Researcher: One arginine on the target, a phosphopantetheine-binding protein from Actinomycetes, has much of a nanobody's CDR3 loop gathered around it. The target sequence, possibly a single domain, is: MAEDTRAVVGQFVRGKMPKVELGDDQDFFELGFVNSLFAMELVMFVENRFGLRVPNDELRRENFRSVSAISDLVDRLSPAREPVPQEATA

The starting nanobody, numbered sequentially rather than by an antibody scheme, is: QVQLQESGGGLVQAGGSLRLSCAASGRTVSDYSIGWFRQAPGKEREFVAAITGIGGRTKYVDSVKGRFTISRDNSKNTVYLEMNSLKPEDTAVYYCGALEYPVFVPERPSDVDYWGQGTQVTVSS

The predicted pose of the binder on its target:
Amino acid sequence: MAEDTRAVVGQFVRGKMPKVELGDDQDFFELGFVNSLFAMELVMFVENRFGLRVPNDELRRENFRSVSAISDLVDRLSPAREPVPQEATA
Amino acid sequence: QVQLQESGGGLVQAGGSLRLSCAASGRTVSDYSIGWFRQAPGKEREFVAAITGIGGRTKYVDSVKGRFTISRDNSKNTVYLEMNSLKPEDTAVYYCGALEYPVFVPERPSDVDYWGQGTQVTVSS
């Protein structure tokens, strides 16, 4: 099945903050929930889960501030997506 | 809290070289990403170069690529900016800034959590 980038990112982030009701556009740095270890985990998650290398030009706090920001980053880094998986009958 | 002190500025002729130092105290410099910024009279503080605390990744503004080199010496708790082939447009007060997330690049002044006091660089023709 094709994966929704926003859903995948949202599940990861919310799994780290289970007691917080977090909207996709909420800046979780402003909420105070991100220490330096979690910031590193966000970058590693993006690279490992999506098979990407985040270039130095994109390693900015603002690209990791929210589920939406991370999702937009992933989409930018994958503009030529692999062919969409065949219809879900398989 | 980390405290940052810049040094190494001065007057130099165009085509010359300087090395700026950003000495950290209170905390270990590799716990931060360090950026160099500069501010010319009447202008906003602008990004020059940065080095991450984790991985040592570097970034430069296009106008200094090939001329400036950022590096870190953990034994001296210091980040350096080596500036070669200096031009009059490089004239500014140079600031180092620390971002408390060493995986990220501090590309904007708003990314910086702690600032140094600045050192003047003047490039004459």
């Amino acid at each position: 099945m094709a994966e929704d980038t926003r859903a995948v990112v949202g599940q990861f982030v919310r799994g780290k903050m289970p007691k917080v009701e977090l909207g996709d556009d909420q800046d979780f740095f402003e909420l105070g929930f991100v220490n330096s270890l979690f910031a590193m985990e966000l970058v590693m998650f993006v690279e490992n889960r999506f098979g990407l290398r985040v270039p130095n030009d994109e390693l900015r706090r603002e690209n990791f501030r929210s589920v939406s920001a991370i999702s937009d980053l992933v989409d930018r880094l994958s503009p030529a997506r692999e062919p969409v998986p065949q219809e879900a009958t398989a | 809290q980390v405290q940052l002190q810049e040094s190494g500025g001065g007057l130099v002729q165009a085509g010359g070289s300087l090395r700026l130092s950003c000495a950290a105290s209170g905390r270990t410099v590799s716990d931060y990403s360090i950026g160099w910024f500069r501010q010319a009279p009447g202008k906003e503080r602008e990004f020059v170069a940065a080095i991450t605390g984790i991985g040592g990744r570097t970034k430069y503004v296009d106008s200094v690529k090939g001329r400036f080199t950022i590096s870190r010496d953990n034994s001296k708790n210091t980040v350096y900016l080596e500036m070669n082939s200096l031009k009059p447009e490089d004239t500014a007060v140079y600031y180092c800034g620390a971002l408390e997330y060493p995986v990220f690049v501090p590309e904007r002044p708003s990314d910086v959590d702690y600032w140094g006091q600045g050192t003047q660089v003047t490039v004459s023709s």

Modeller: That arginine is target R61. CDR3 also covers a hydrophobic patch including target F29, A39, V43 and F64, while CDR2 lies along target V54 to L59. All structures and binding effects here are computed; no binder has been made or tested. Each round is compared with the reference, the best design so far.

Researcher: Binder F104 contacts target F29, A39, L59, R60, R61 and F64. What does F104→L do to affinity?

Modeller: It reduces predicted affinity. Leucine keeps only F29, R61 and F64, so it probably fills the pocket less fully than the ring.

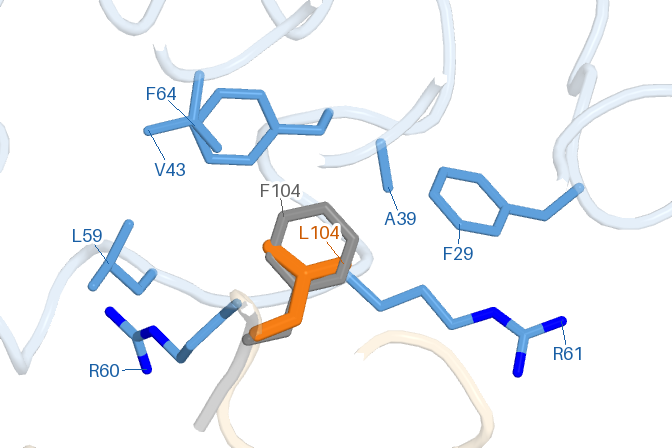
Binder F104→L, old side chain gray and new orange, with target residues including F29, R61 and F64 in blue. Throughout, dashed lines are the polar contacts of just the one model drawn; the discussion ignores those that don't recur across predictions.

Researcher: What does F104→Y in that pocket do to binding, together with S110→G, where the binder serine's backbone hydrogen-bonds to target R61?

Modeller: The pair weakens predicted binding. Tyrosine keeps the ring's contacts and adds target V43, but glycine only grazes R61. Either mutation could be responsible.

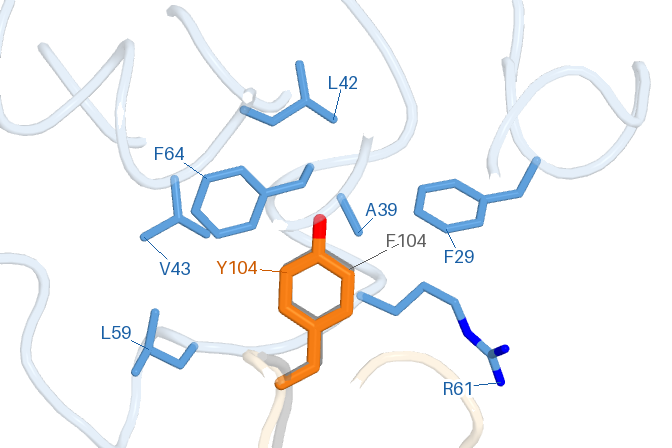
Binder F104→Y among target F29, A39, V43 and F64.

Researcher: Binder L99 only brushes target R61. Characterise the outcome of L99→R.

Modeller: Severely impaired binding is predicted, with no reliable pose. A long, positive side chain beside R61 may bring both crowding and repulsion.

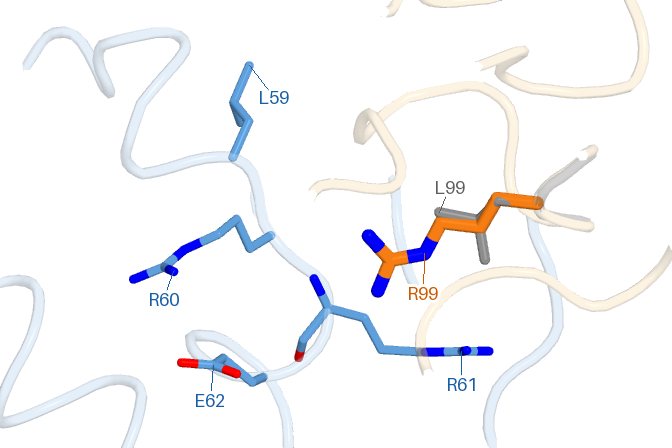
Binder L99→R, laid onto the reference pose, near target R60, R61 and E62.

Researcher: F104→M replaces the pocket ring, and D113→S replaces a binder aspartate salt-bridged to target R61. I claim this variant binds better. Agree?

Modeller: Disagree; it is predicted to bind far worse and has no dependable placement. Losing the ring, the charge or both could explain that.

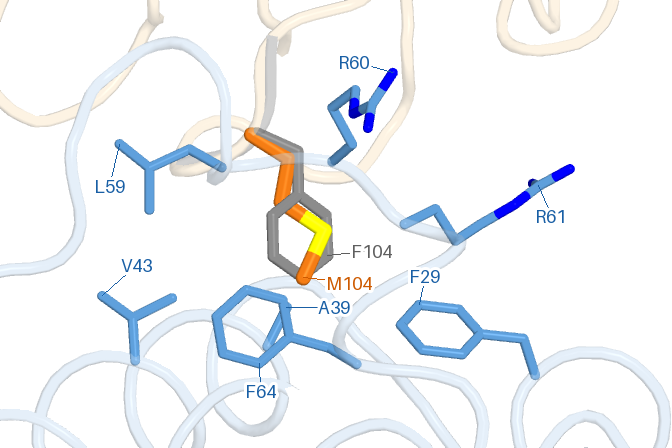
Binder F104→M among target F29, A39, R61 and F64.

Researcher: Binder E107 lies against target R60 and forms a salt bridge with it. How does affinity respond to E107→P plus S110→G, at the serine bonded to R61?

Modeller: Predicted affinity falls steeply, and the pose is uncertain. Proline removes the charge and restricts the backbone while glycine loosens it, so the loop may lose its shape.

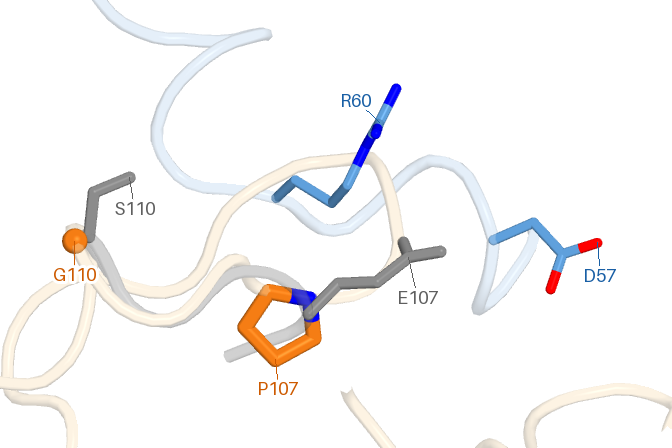
Binder E107→P and S110→G, laid onto the reference pose, with target D57 and R60.

Researcher: Binder Y101 touches target F29, V34, N35, S36 and R61, and hydrogen-bonds to the V34 backbone. What does Y101→I do?

Modeller: It greatly weakens predicted binding, leaving no trustworthy pose. Short, branched isoleucine presumably cannot cover that surface, and it has no hydroxyl for V34.

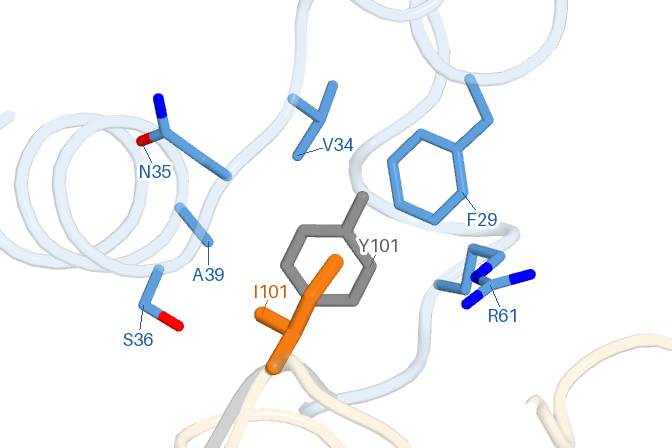
Binder Y101→I beside target F29, V34, S36 and R61.

Researcher: Back in the pocket by target F29 and F64, how does F104→Y fare alone?

Modeller: Binding is predicted to be impaired. Tyrosine retains the packing and adds a hydrogen bond to the target A39 backbone, while binder Y101 loses target S36. Accommodating the hydroxyl may cost more than its bond returns.

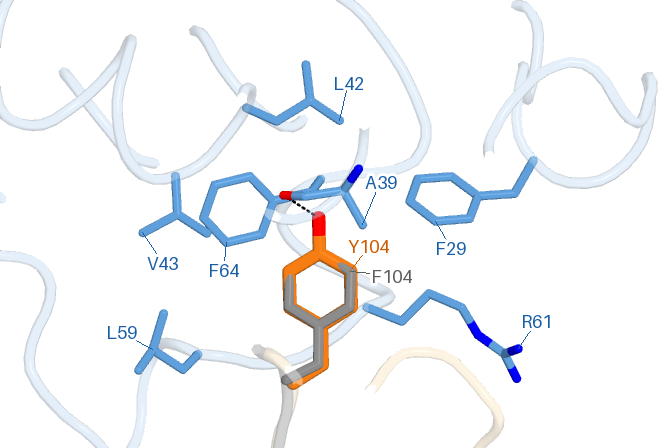
Binder F104→Y with target F29, A39, L59 and F64.

Researcher: Binder V103 rests on target A39, M40 and V43, and E107 pairs with target R60. Suppose I say V103→R with E107→M beats the reference?

Modeller: I disagree; it is expected to bind worse. Arginine gains a salt bridge to target E47 but keeps only V43 of the patch. Methionine touches R60 without a charge pair, and binder V105 stops packing against target L59. The new bridge seems not to cover these losses.

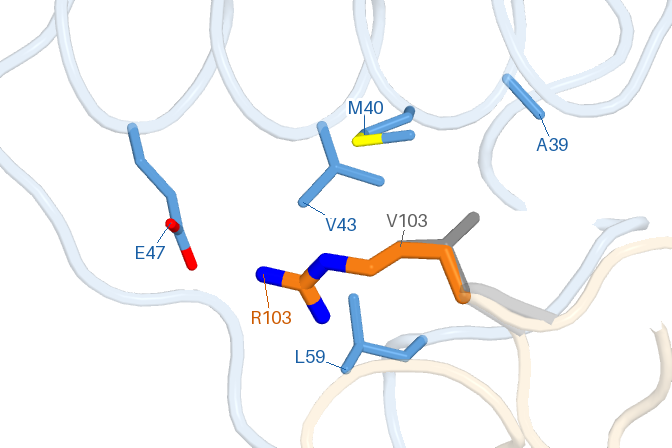
Binder V103→R near target A39, M40, V43 and E47.

Researcher: Binder Y101 hydrogen-bonds to target V34, and the binder D111 backbone to target R61. What do Y101→F and D111→F do to affinity?

Modeller: They sharply reduce it in the prediction, and no convincing pose emerges. The missing hydroxyl is one suspect, and a bulky ring in place of the aspartate is another.

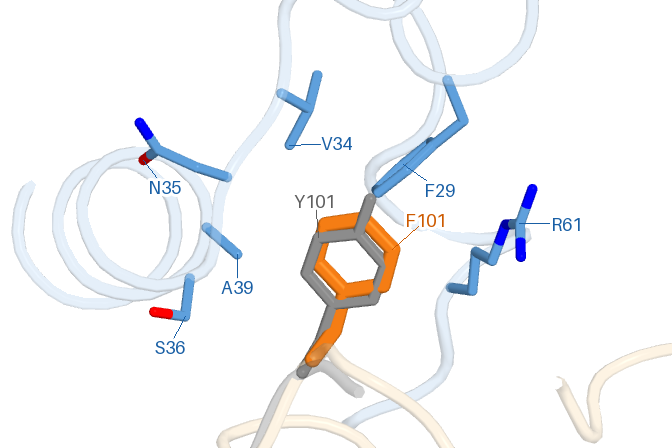
Binder Y101→F beside target F29, V34, N35 and R61.

Researcher: What happens to binding with F104→D, at the ring lying against target F29, A39 and F64?

Modeller: Modelled binding weakens, and the pose shifts. Aspartate touches only target L59 and R60, hydrogen-bonding to the R60 backbone. Binder Y101 gains L59 and binder L99 settles against target R61, but binder R57 loses its hydrogen bonds to target V54 and N56. A small, charged group probably suits this oily pocket poorly.

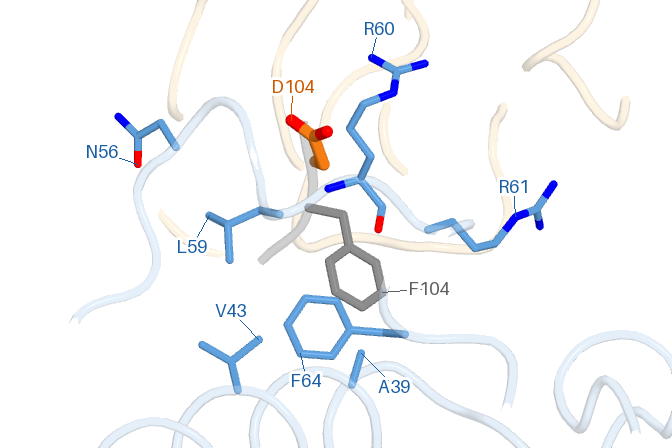
Binder F104→D with target L59, R60, R61 and F64.

Researcher: Binder K59 forms a salt bridge with target D57, as E107 does with target R60. Describe the outcome of K59→D with E107→P.

Modeller: Heavily impaired binding is predicted, with no settled pose. Neither bridge can survive, and the new aspartate would face a like charge, though the mutations' shares are unknown.

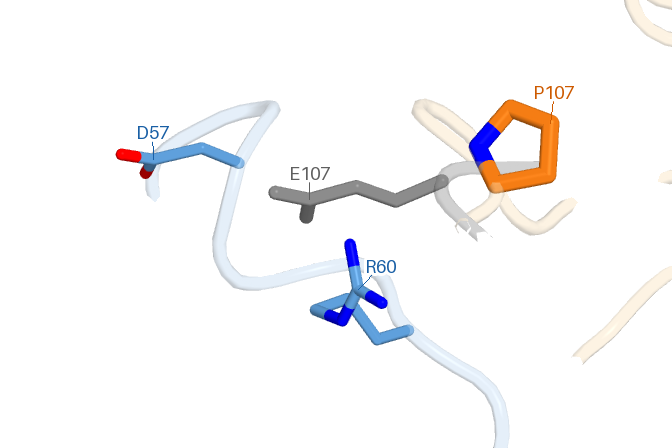
Binder E107→P near target D57 and R60.

Researcher: Binder V105 touches target L59 and shares a backbone hydrogen bond with it, while the D111 backbone bonds to target R61. My claim is that V105→I with D111→N binds better. Agree?

Modeller: Agree, it is predicted to, and it becomes the reference. Isoleucine keeps both L59 interactions and reaches target N56. Asparagine hydrogen-bonds to target E62 instead of R61, and binder F104 loses L59. Extra packing may help, as may removing a negative charge near E62.

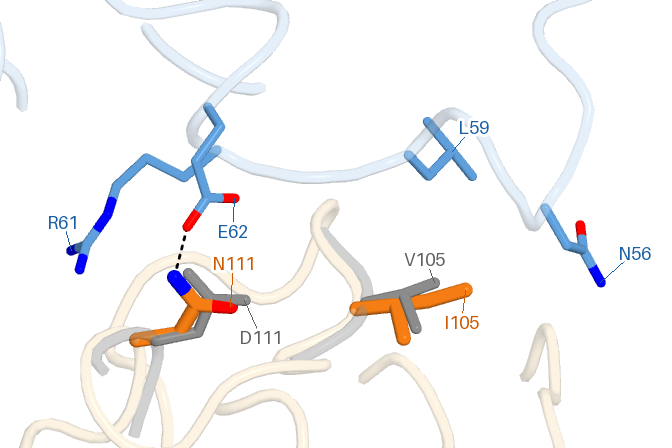
Binder V105→I and D111→N with target N56, L59, R61 and E62.

Researcher: Binder I54 rests on target M40, and I105 now on target N56 and L59. Where do I54→L and I105→V take affinity?

Modeller: Down, according to the prediction. Leucine still meets M40, while valine keeps L59 but loses N56. That suggests isoleucine's extra reach matters, although I54→L could contribute.

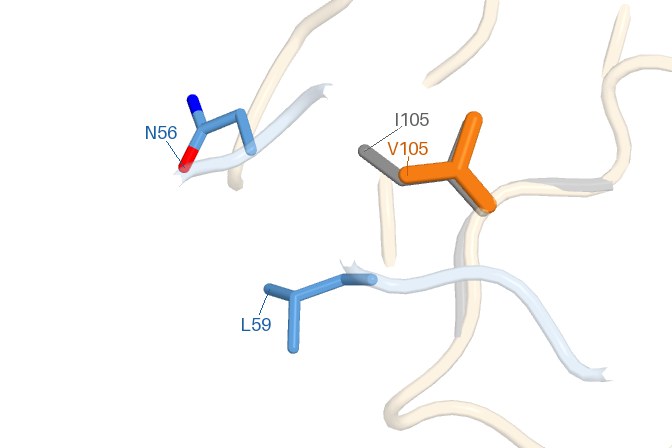
Binder I105→V beside target N56 and L59.

Researcher: What do V103→L, on target A39, M40 and V43, and I105→Y, on target N56 and L59, do to binding?

Modeller: They weaken predicted binding greatly, and the pose is unreliable. Both side chains grow, so one or both may overfill a snug space.

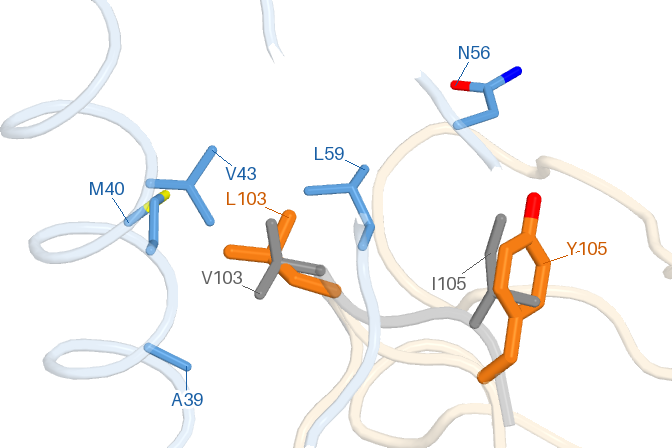
Binder V103→L and I105→Y with target A39, M40, V43, N56 and L59.

Researcher: The binder S110 backbone still bonds to target R61. Characterise S110→I.

Modeller: Impaired binding is the prediction. Isoleucine hardly meets R61, although binder N111 now packs against that arginine and hydrogen-bonds to it. Glycine here also lost the backbone bond, so serine may help set the loop's shape.

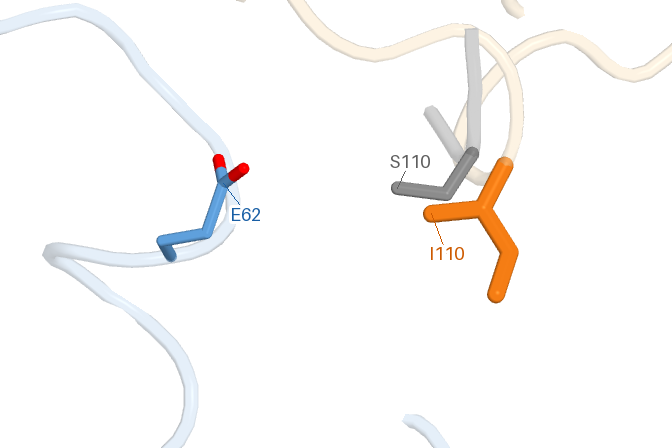
Binder S110→I near target E62.

Researcher: Binder Y101 now contacts target F29, V34, N35, S36, A39 and R61, with its hydrogen bond to V34. I claim Y101→W binds better. Agree?

Modeller: Disagree; it is predicted to be far worse. Tryptophan keeps the packing partners but loses the hydrogen bond. Binder R57 regains a salt bridge to target E47, and F104 regains target L59, without rescuing it. Every replacement for Y101 so far lacks the hydroxyl, which suggests that bond is important.

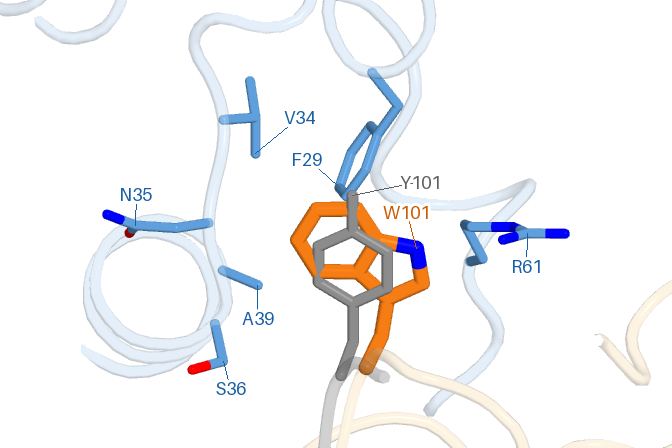
Binder Y101→W among target F29, V34, N35, S36, A39 and R61.

Researcher: What does L99→G do to affinity, at the binder leucine that skims target R61?

Modeller: It raises predicted affinity, and this variant becomes the reference. Glycine makes no consistent target contact, so contacts don't explain the gain. Less bulk or a freer backbone may let CDR3 settle, which would also fit the arginine result.

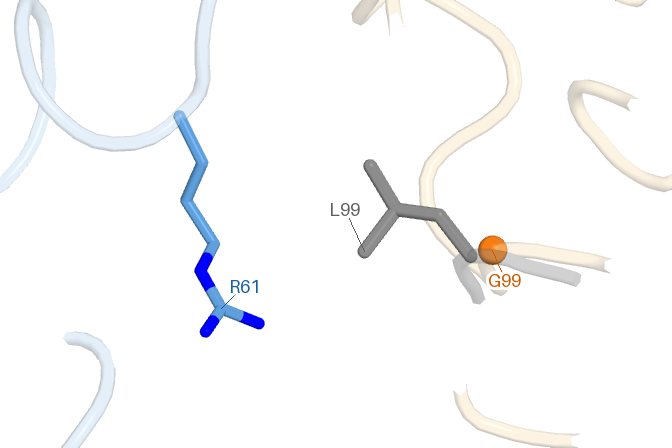
Binder L99→G near target R61.

Researcher: Binder R108, initially paired with target E62, now sits near the like-charged target R60. What does R108→K do to binding?

Modeller: Nothing notable; predicted binding holds steady, and the reference stays. Lysine lies against E62, while binder S110 loses its backbone bond to target R61. These changes may offset each other, or both be minor.

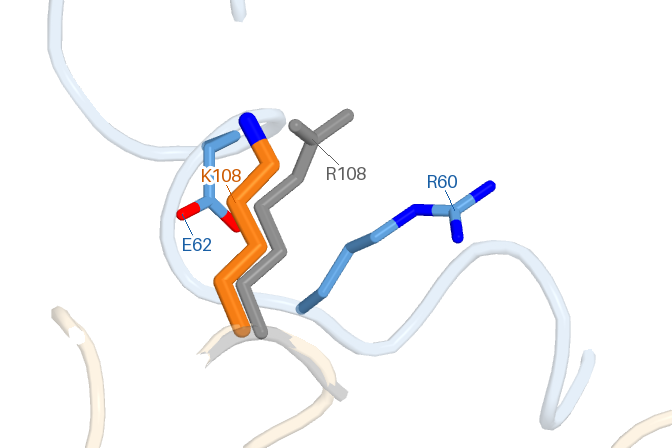
Binder R108→K with target R60 and E62.

Researcher: Which design is best overall?

Modeller: The one carrying L99→G, V105→I and D111→N. It is predicted to bind far better than the start, with a confidently modelled interface. Its sequence is: QVQLQESGGGLVQAGGSLRLSCAASGRTVSDYSIGWFRQAPGKEREFVAAITGIGGRTKYVDSVKGRFTISRDNSKNTVYLEMNSLKPEDTAVYYCGAGEYPVFIPERPSNVDYWGQGTQVTVSS

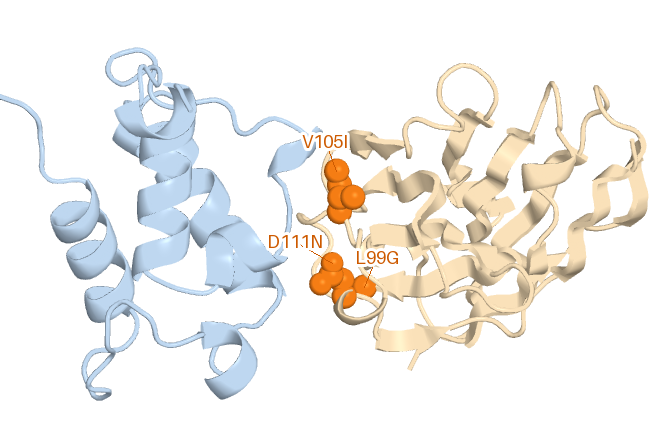
The final complex, target pale blue and binder pale orange, with side chains that differ from the start as orange spheres.

Researcher: What does this target want from a binder?

Modeller: The predictions favor tyrosine at binder 101, hydrogen-bonded to the target V34 backbone, and phenylalanine at 104, in the pocket by target F29, A39 and F64. Near target R61, they favor glycine at binder 99 and serine at 110, while 108 accepts arginine or lysine.

Evidence from paired mutations is less direct. It favors compact hydrophobic side chains at binder 103, against target A39, M40 and V43, and isoleucine at 105, against target N56 and L59. It also supports asparagine at 111 beside target E62, and keeping binder K59 and E107 opposite target D57 and R60.

The predictions argue against replacing either aromatic residue, adding polarity to the pocket or putting arginine at 99, and more tentatively against proline at 107 or extra bulk at 103 and 105. A new hydrogen bond or salt bridge does not by itself improve predicted binding.